The binder, a nanobody, covers a largely nonpolar surface on a helix-turn-helix domain-containing protein, made up of helix faces, the neighbouring loops and the C-terminal tail. All structures and binding effects here are computed rather than measured.

Target: MTTFDLITKDDLEKFKQELFAELRRPSFKLNRKEEQKEWLKSFEVRKMLNIAPGTLAKLRSNGTIPFTKVGGLIFYKHEDILALLGSK

Starting nanobody: QVQLVESGGGLVRTGGSLRLSCAASGSGVRIILTKWYRQAPGLQREWIATIAKLKRPSYASSVEGRFTGSRENEETVYLYLNNLEPEDTAVYYCEVTLLSDGADYWGQGTQVTVSS

Modelled complex:
């Protein structure tokens, strides 16, 4: 006739933990990748600073952004770009 | 629209001090380079200081040791003028470069007058 569905305290706790874990899912892959990279190319710098290619060129020419040139290729230290984004 | 305002000028006696301010207003303003210039009556505009976010400040020899630039925040830069002499009398200008567009902006200038 009537049947009971049995839900234990453990079942509810597991459901709660799964729900909270889903709501707190981090994007940790991006952090590892960025922290390990010492040198950046222009397109990566533009992405980080959210600026146009012409703007990055102006910043190089007016001396506000440090860079290193090797064989016509331009490289930027990751730490310098992070410092430029800092509050001070 | 970005607006740049210099302030802090005035009349001071020889040996006195002033603090000039260069402030930019606008959405998302981030100053990364500031150059200070001055123009005395009848003379050409003279570069006196460069304050950059990532580099040490540099100064013209005529003011080195007496003038000091500093960044207050992303929108405001100061220039401290110490041990002022009558020869420092001029209109002082700042030129700033913003991160967002790499463009240069000028203020209208602030008058500094040093009396003997």
């Amino acid at each position: 006739m009537t049947t009971f569905d049995l839900i234990t305290k453990d079942d509810l706790e597991k459901f709660k933990q799964e729900l909270f874990a889903e709501l707190r899912r981090p994007s940790f892959k991006l952090n590892r990748k960025e922290e390990q990279k010492e040198w950046l190319k222009s397109f990566e710098v533009r992405k980080m600073l959210n600026i146009a290619p012409g703007t990055l060129a102006k910043l190089r020419s007016n001396g506000t952004i440090p860079f290193t040139k090797v064989g016509g290729l331009i490289f930027y230290k990751h730490e310098d770009i992070l410092a430029l984004l800092g509050s001070k | 629209q970005v607006q740049l305002v210099e302030s802090g000028g005035g009349l001071v006696r020889t040996g006195g001090s002033l603090r000039l301010s260069c402030a930019a207003s606008g959405s998302g303003v981030r100053i990364i380079l500031t150059k200070w210039y001055r123009q005395a009556p009848g003379l050409q505009r003279e570069w006196i200081a460069t304050i950059a976010k990532l580099k040490r400040p540099s100064y013209a020899s005529s003011v080195e040791g007496r003038f000091t630039g500093s960044r207050e925040n992303e929108e405001t830069v100061y220039l401290y003028l110490n041990n002022l002499e009558p020869e420092d009398t001029a209109v002082y200008y700042c030129e700033v470069t913003l991160l967002s567009d790499g463009a240069d902006y000028w203020g209208q200038g602030t008058q500094v007058t040093v009396s003997s």

Numbering is sequential along each chain, with no antibody scheme. Substitutions are always in the binder, and each variant is built on and compared with the best design so far.

## Variant 1: I32Y+L54N+G102S

In CDR1, I32 packs against target L59, T64 and L84. In CDR2, L54 rests on target P66, A83 and L84, while G102 in CDR3 grazes the T55 to N62 stretch. The combination is predicted to be damaging. No reliable pose emerges, but a bulky ring and a polar amide may both suit this nonpolar patch poorly.

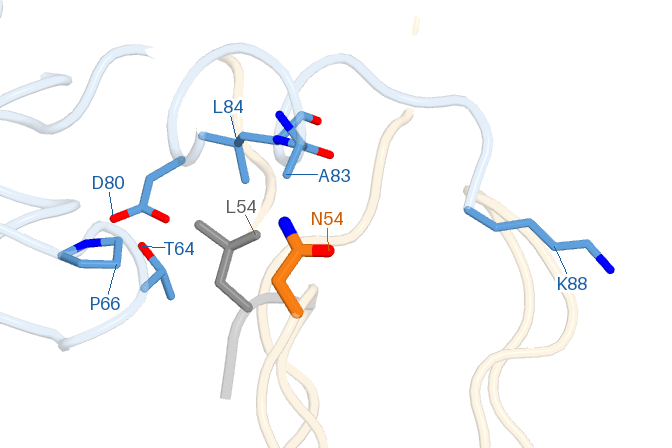
L54N, laid onto the earlier pose near target P66, A83 and L84, with the old side chain gray, the new one orange and target residues blue. Each close-up shows one of several predicted models, with close polar atoms joined by dashes; the text follows the consensus of the predictions, so the two can differ.

## Variant 2: I32V

I32, against target L59, T64 and L84, is shortened by one carbon. This is predicted to stabilize the complex and is carried forward. V32 keeps T64 and L84 but gives up L59, and binder L33 leaves T64. Since contacts are lost, the gain may reflect an easier fit in a tight space.

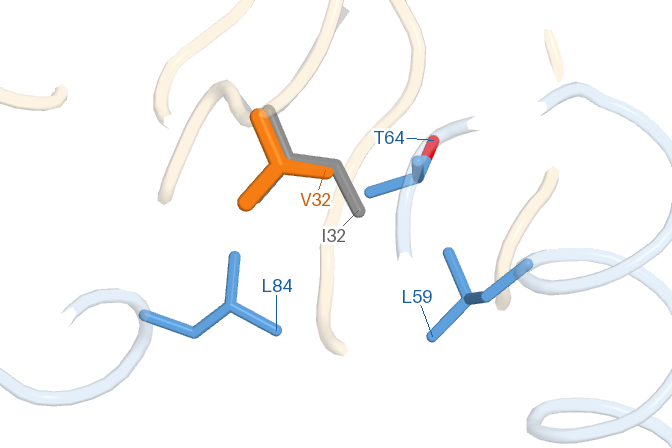
I32V with target L59, T64 and L84.

## Variant 3: K55Y+R56P

In CDR2, K55 only brushes target G63, and R56 has no lasting contact. The pair is expected to hurt. Y55 packs on target P66 and P56 makes no steady contact, which leaves the setback unexplained.

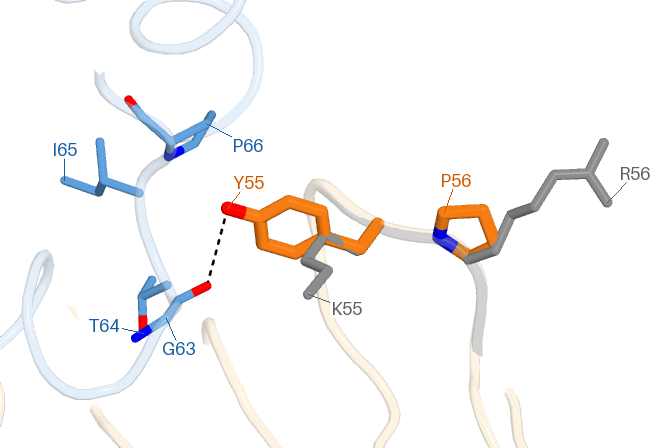
K55Y+R56P near target G63 to P66.

## Variant 4: R30K+R56P+D104S

R30 in CDR1 hydrogen-bonds to the backbone of target L85, R56 has no steady partner, and D104 in CDR3 grazes target N62. The result is expected to be a stronger binder, so all three stay. K30 keeps the backbone bond, while P56 and S104 have no stable contacts. Nothing here identifies the helpful substitution.

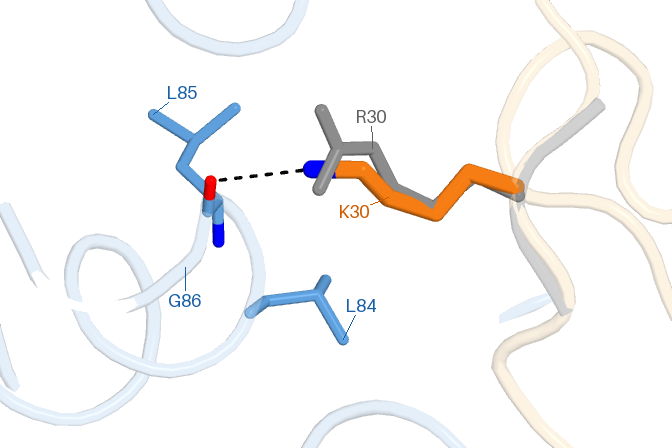
R30K beside target L84, L85 and G86.

## Variant 5: K30L+L54H+D101H

K30 bonds to the target L85 backbone, L54 packs on target P66, D80, A83 and L84, and D101 in CDR3 skims target T55 and K58. These changes are predicted to be severely damaging, and no dependable pose is found. Leucine cannot supply lysine's side-chain hydrogen bond, and histidine is more polar than L54, so either could contribute.

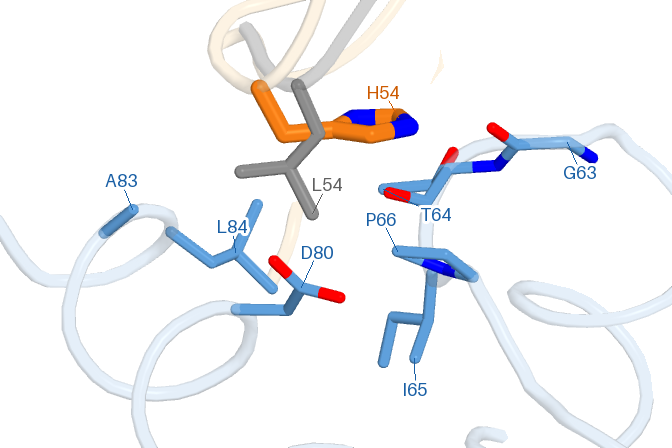
L54H near target P66, D80, A83 and L84.

## Variant 6: A52S+K53L+A103N

A52 (CDR2) and A103 (CDR3) have no steady contacts, while K53 packs on target L84 and bonds to its backbone. The set is predicted to be advantageous and is kept. N103 now hydrogen-bonds to target K58, and S52 brushes G63 and T64. L53 still packs on target L84, whose backbone bond passes to binder K30. Some packing by binder L54 and L99 is lost. The K58 bond is a plausible, though not isolated, source of the gain.

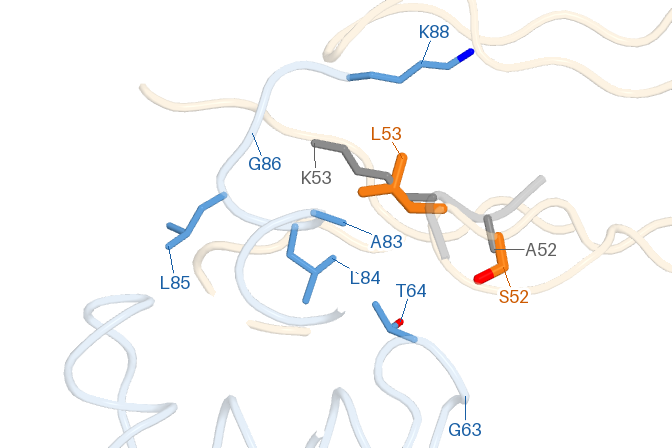
K53L+A52S with target G63, T64 and L84.

## Variant 7: V32L+L54I+G102D

V32 sits against target T64 and L84, L54 covers P66, D80 and L84, and G102 lightly touches target T55, K58, L59 and N62. A much weaker binder is expected. With no trustworthy pose, I can only suggest crowding at 32 or 102, or a poor shape match at 54.

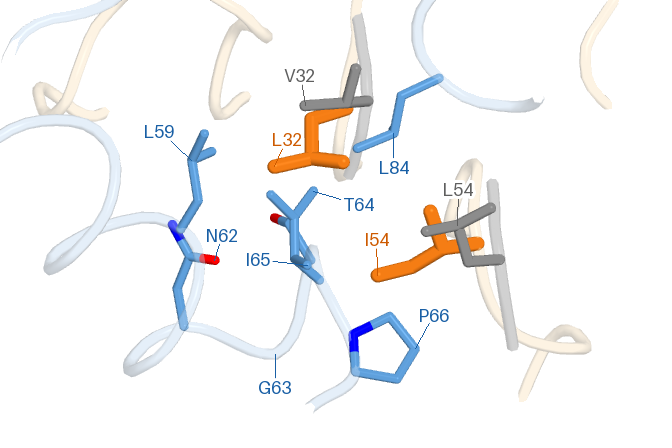
L54I+V32L, laid onto the earlier pose near target T64, P66 and L84.

## Variant 8: K55Y+S100A

K55 now bonds to the target G63 backbone and packs on P66, while S100 in CDR3 grazes target I51 and T55. The pair is expected to help and joins the best design so far. Y55 keeps the bond and lies against both G63 and P66, and A100 touches what serine did. Binder L33 moves from target N62 to T64, L54 reaches I65, and framework E74 forms a backbone-to-backbone bond with target K88. An aromatic ring suits proline, but K55Y was also in unfavorable variant 3, so its value may depend on context, or S100A may carry the gain.

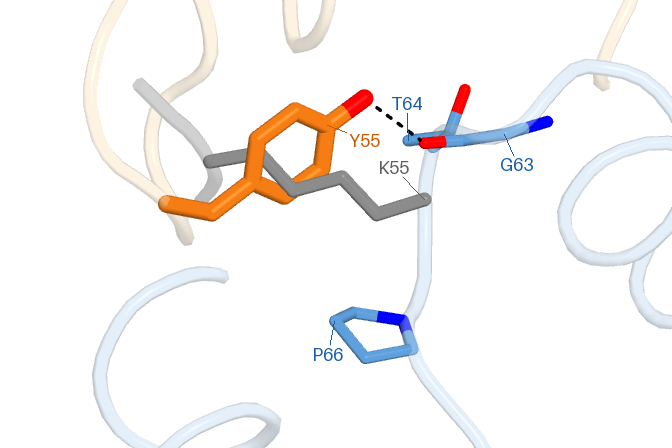
K55Y with target G63, T64 and P66.

## Variant 9: L99P+D101S+S104A

These CDR3 residues make only glancing contacts with the target: L99 with L49, I51, T55, L59 and L84, D101 with T55 and K58, and S104 with N62. Replacing them is predicted to destabilize the complex greatly. No credible pose results, perhaps because proline distorts the loop.

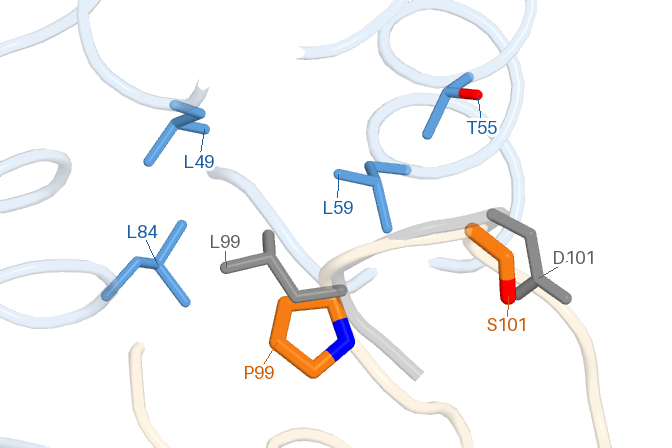
L99P+D101S near target L49, T55, L59 and L84.

## Variant 10: L33H+S104Q

L33 in CDR1 packs on target T64, and S104 skims N62. This variant is expected to bind more weakly. H33 and Q104 keep those contacts, but binder K30 and L53 let go of target S87, and E74 loses its K88 bond. K30 gains a bond to the target G86 backbone, yet the looser hold on the tail may matter more.

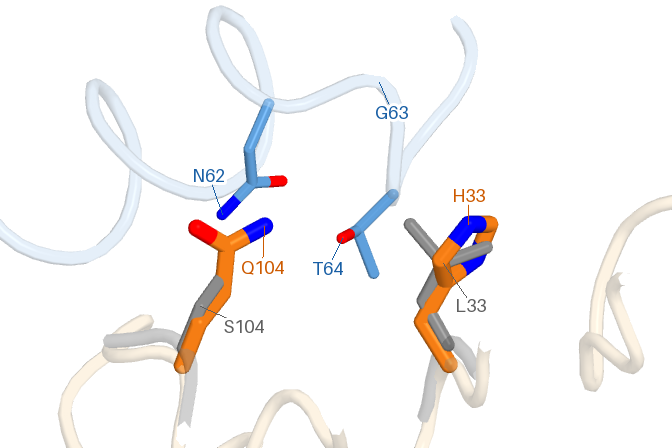
L33H+S104Q near target N62, G63 and T64.

## Variant 11: L98Y+L99V

In CDR3, L98 brushes target L59, and L99 lies loosely over L49, I51, T55, L59 and L84. The substitutions are expected to hurt badly. Y98 still just reaches target L59, and V99 trades L84 for T64. Despite new backbone bonds from binder K30 and K35, contacts with target S87 and I65 disappear, suggesting that these leucines help seat the other loops.

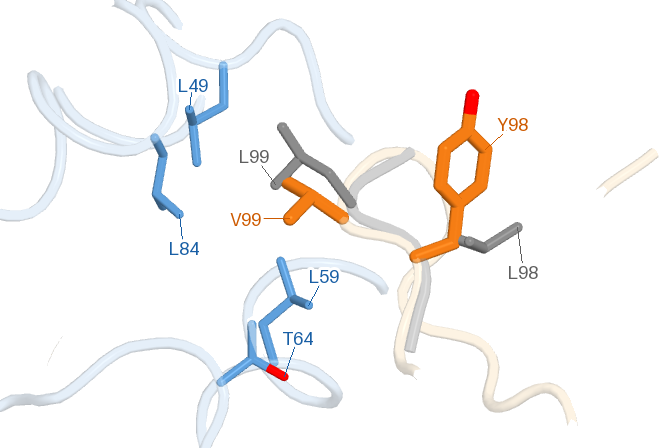
L99V+L98Y near target L49, L59, T64 and L84.

## Variant 12: K30R+V32L

K30 bonds to the backbone of target L84 and S87 and to the S87 side chain, while V32 packs on T64 and L84. The pair is predicted to be highly damaging. R30 retains only the L84 bond. L32 adds target L59, but binder L53, Y55 and E74 lose interactions with S87, G63 and K88. As with isoleucine, reaching L59 may come at the cost of overall fit.

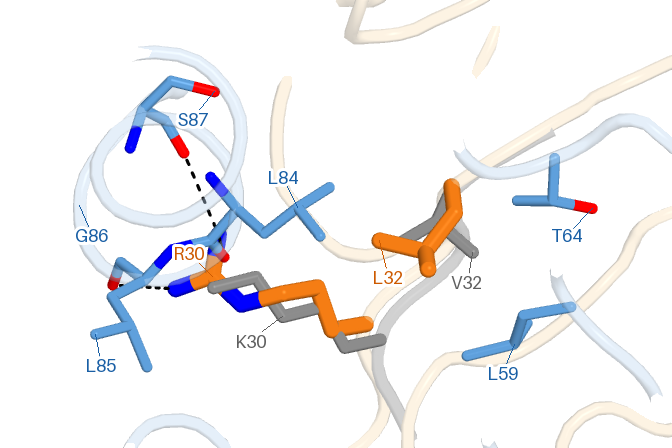
K30R+V32L with target L59, T64, L84 and S87.

## Variant 13: S52H

S52 makes only faint contact with target T64. Histidine here is predicted to destabilize the complex sharply. H52 grazes target G63 instead, binder L33 shifts from T64 to N62, and L54 exchanges I65 and L84 for A83. The position probably lacks room for a ring, which displaces the nearby packing.

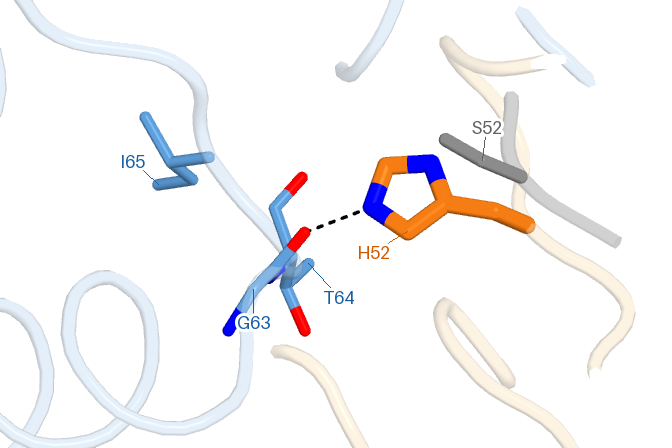
S52H beside target G63, T64 and I65.

## Variant 14: L33I+L54I+T97K

L33 rests on target T64, L54 covers I65, P66, D80 and L84, and T97 in CDR3 skims L59, N62 and T64. This is expected to be a far weaker binder. Both isoleucines keep their partners, and K97 packs on target N62. However, binder K30 and L53 lose their hold on target S87, and the E74 bond to K88 goes. The tail contacts rearrange, but the responsible substitution is unclear.

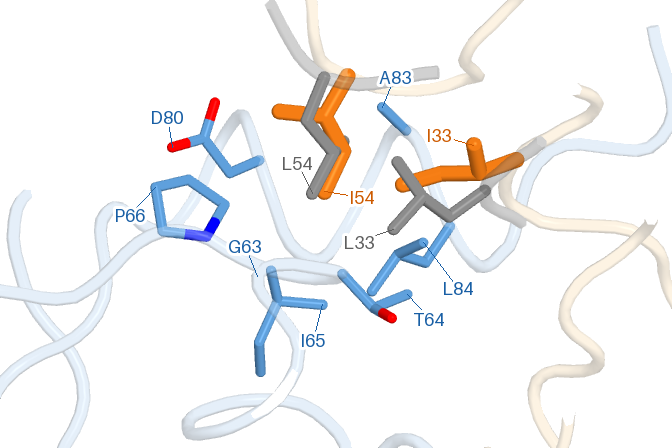
L54I+L33I with target T64, I65, P66, D80 and L84.

## Variant 15: V32M+N103Q

V32 packs on target T64 and L84, and N103 bonds to K58. Lengthening both is expected to hurt considerably, and no convincing pose is obtained. Methionine may overfill the space, while glutamine could misplace the bonding amide.

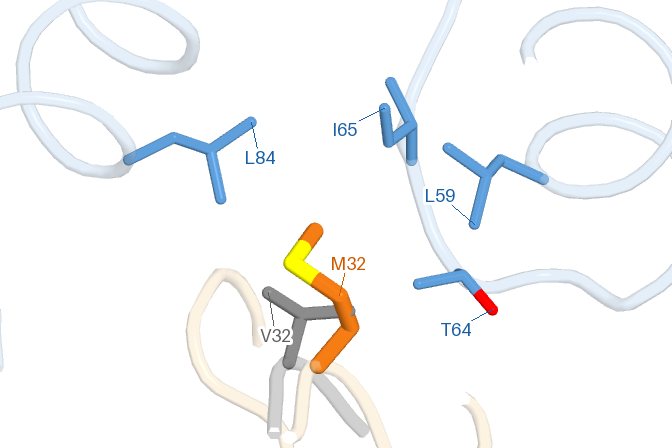
V32M near target L59, T64, I65 and L84.

## Variant 16: L98Y+D101S+N103W

L98 grazes target L59, D101 brushes T55 and K58, and N103 bonds to K58. The prediction is a strongly destabilized complex. The S101 backbone bonds to target T55, and W103 packs on K58 without the hydrogen bond. Binder L33 leaves target T64, L54 leaves I65, and Y55 loses its G63 bond, so the added bulk may tilt the binder.

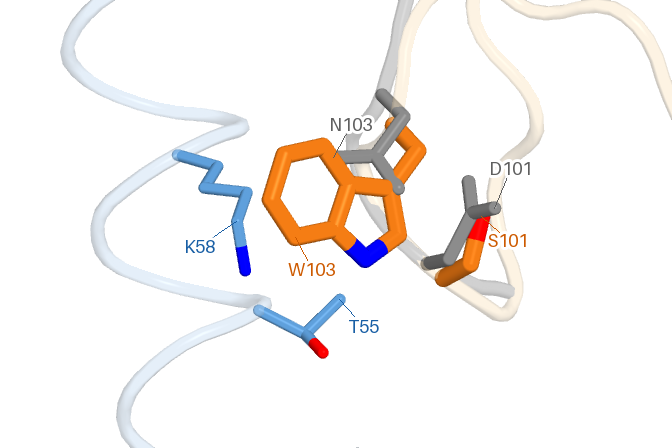
D101S+N103W with target T55 and K58.

## The final design

The best overall is variant 8, carrying R30K+I32V+A52S+K53L+K55Y+R56P+S100A+A103N+D104S. It is predicted to bind much more strongly than the start, with moderate confidence in the modelled interface.

Final sequence: QVQLVESGGGLVRTGGSLRLSCAASGSGVKIVLTKWYRQAPGLQREWIATISLLYPPSYASSVEGRFTGSRENEETVYLYLNNLEPEDTAVYYCEVTLLADGNSYWGQGTQVTVSS

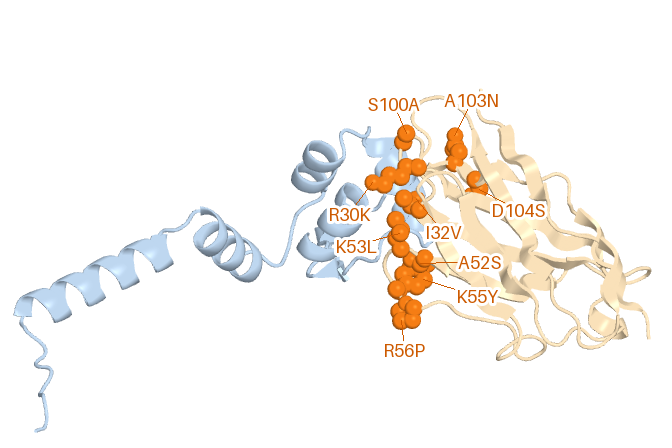
The final complex, with the target pale blue, the binder pale orange and side chains that differ from the start as orange spheres.

## What this target wants

The predictions favor a compact nonpolar centre: binder V32 against target T64 and L84, L33 on T64, and L54 across I65, P66, D80 and L84. Beside it, Y55 covers target P66 and bonds to the G63 backbone.

At the edges they favor hydrogen bonds. Binder K30 engages target L84 and S87, with L53 packing on S87, and framework R71 and E74 hold the K88 backbone. In CDR3, the G102 backbone bonds to target N62, and the short amide of N103 to K58.

They argue against side chains larger than valine at binder position 32 and against bulk at 52, the only positions tested alone. Replacing binder L33, L54, L98, L99, G102 or N103 also looks unfavorable, though that evidence comes from combined substitutions.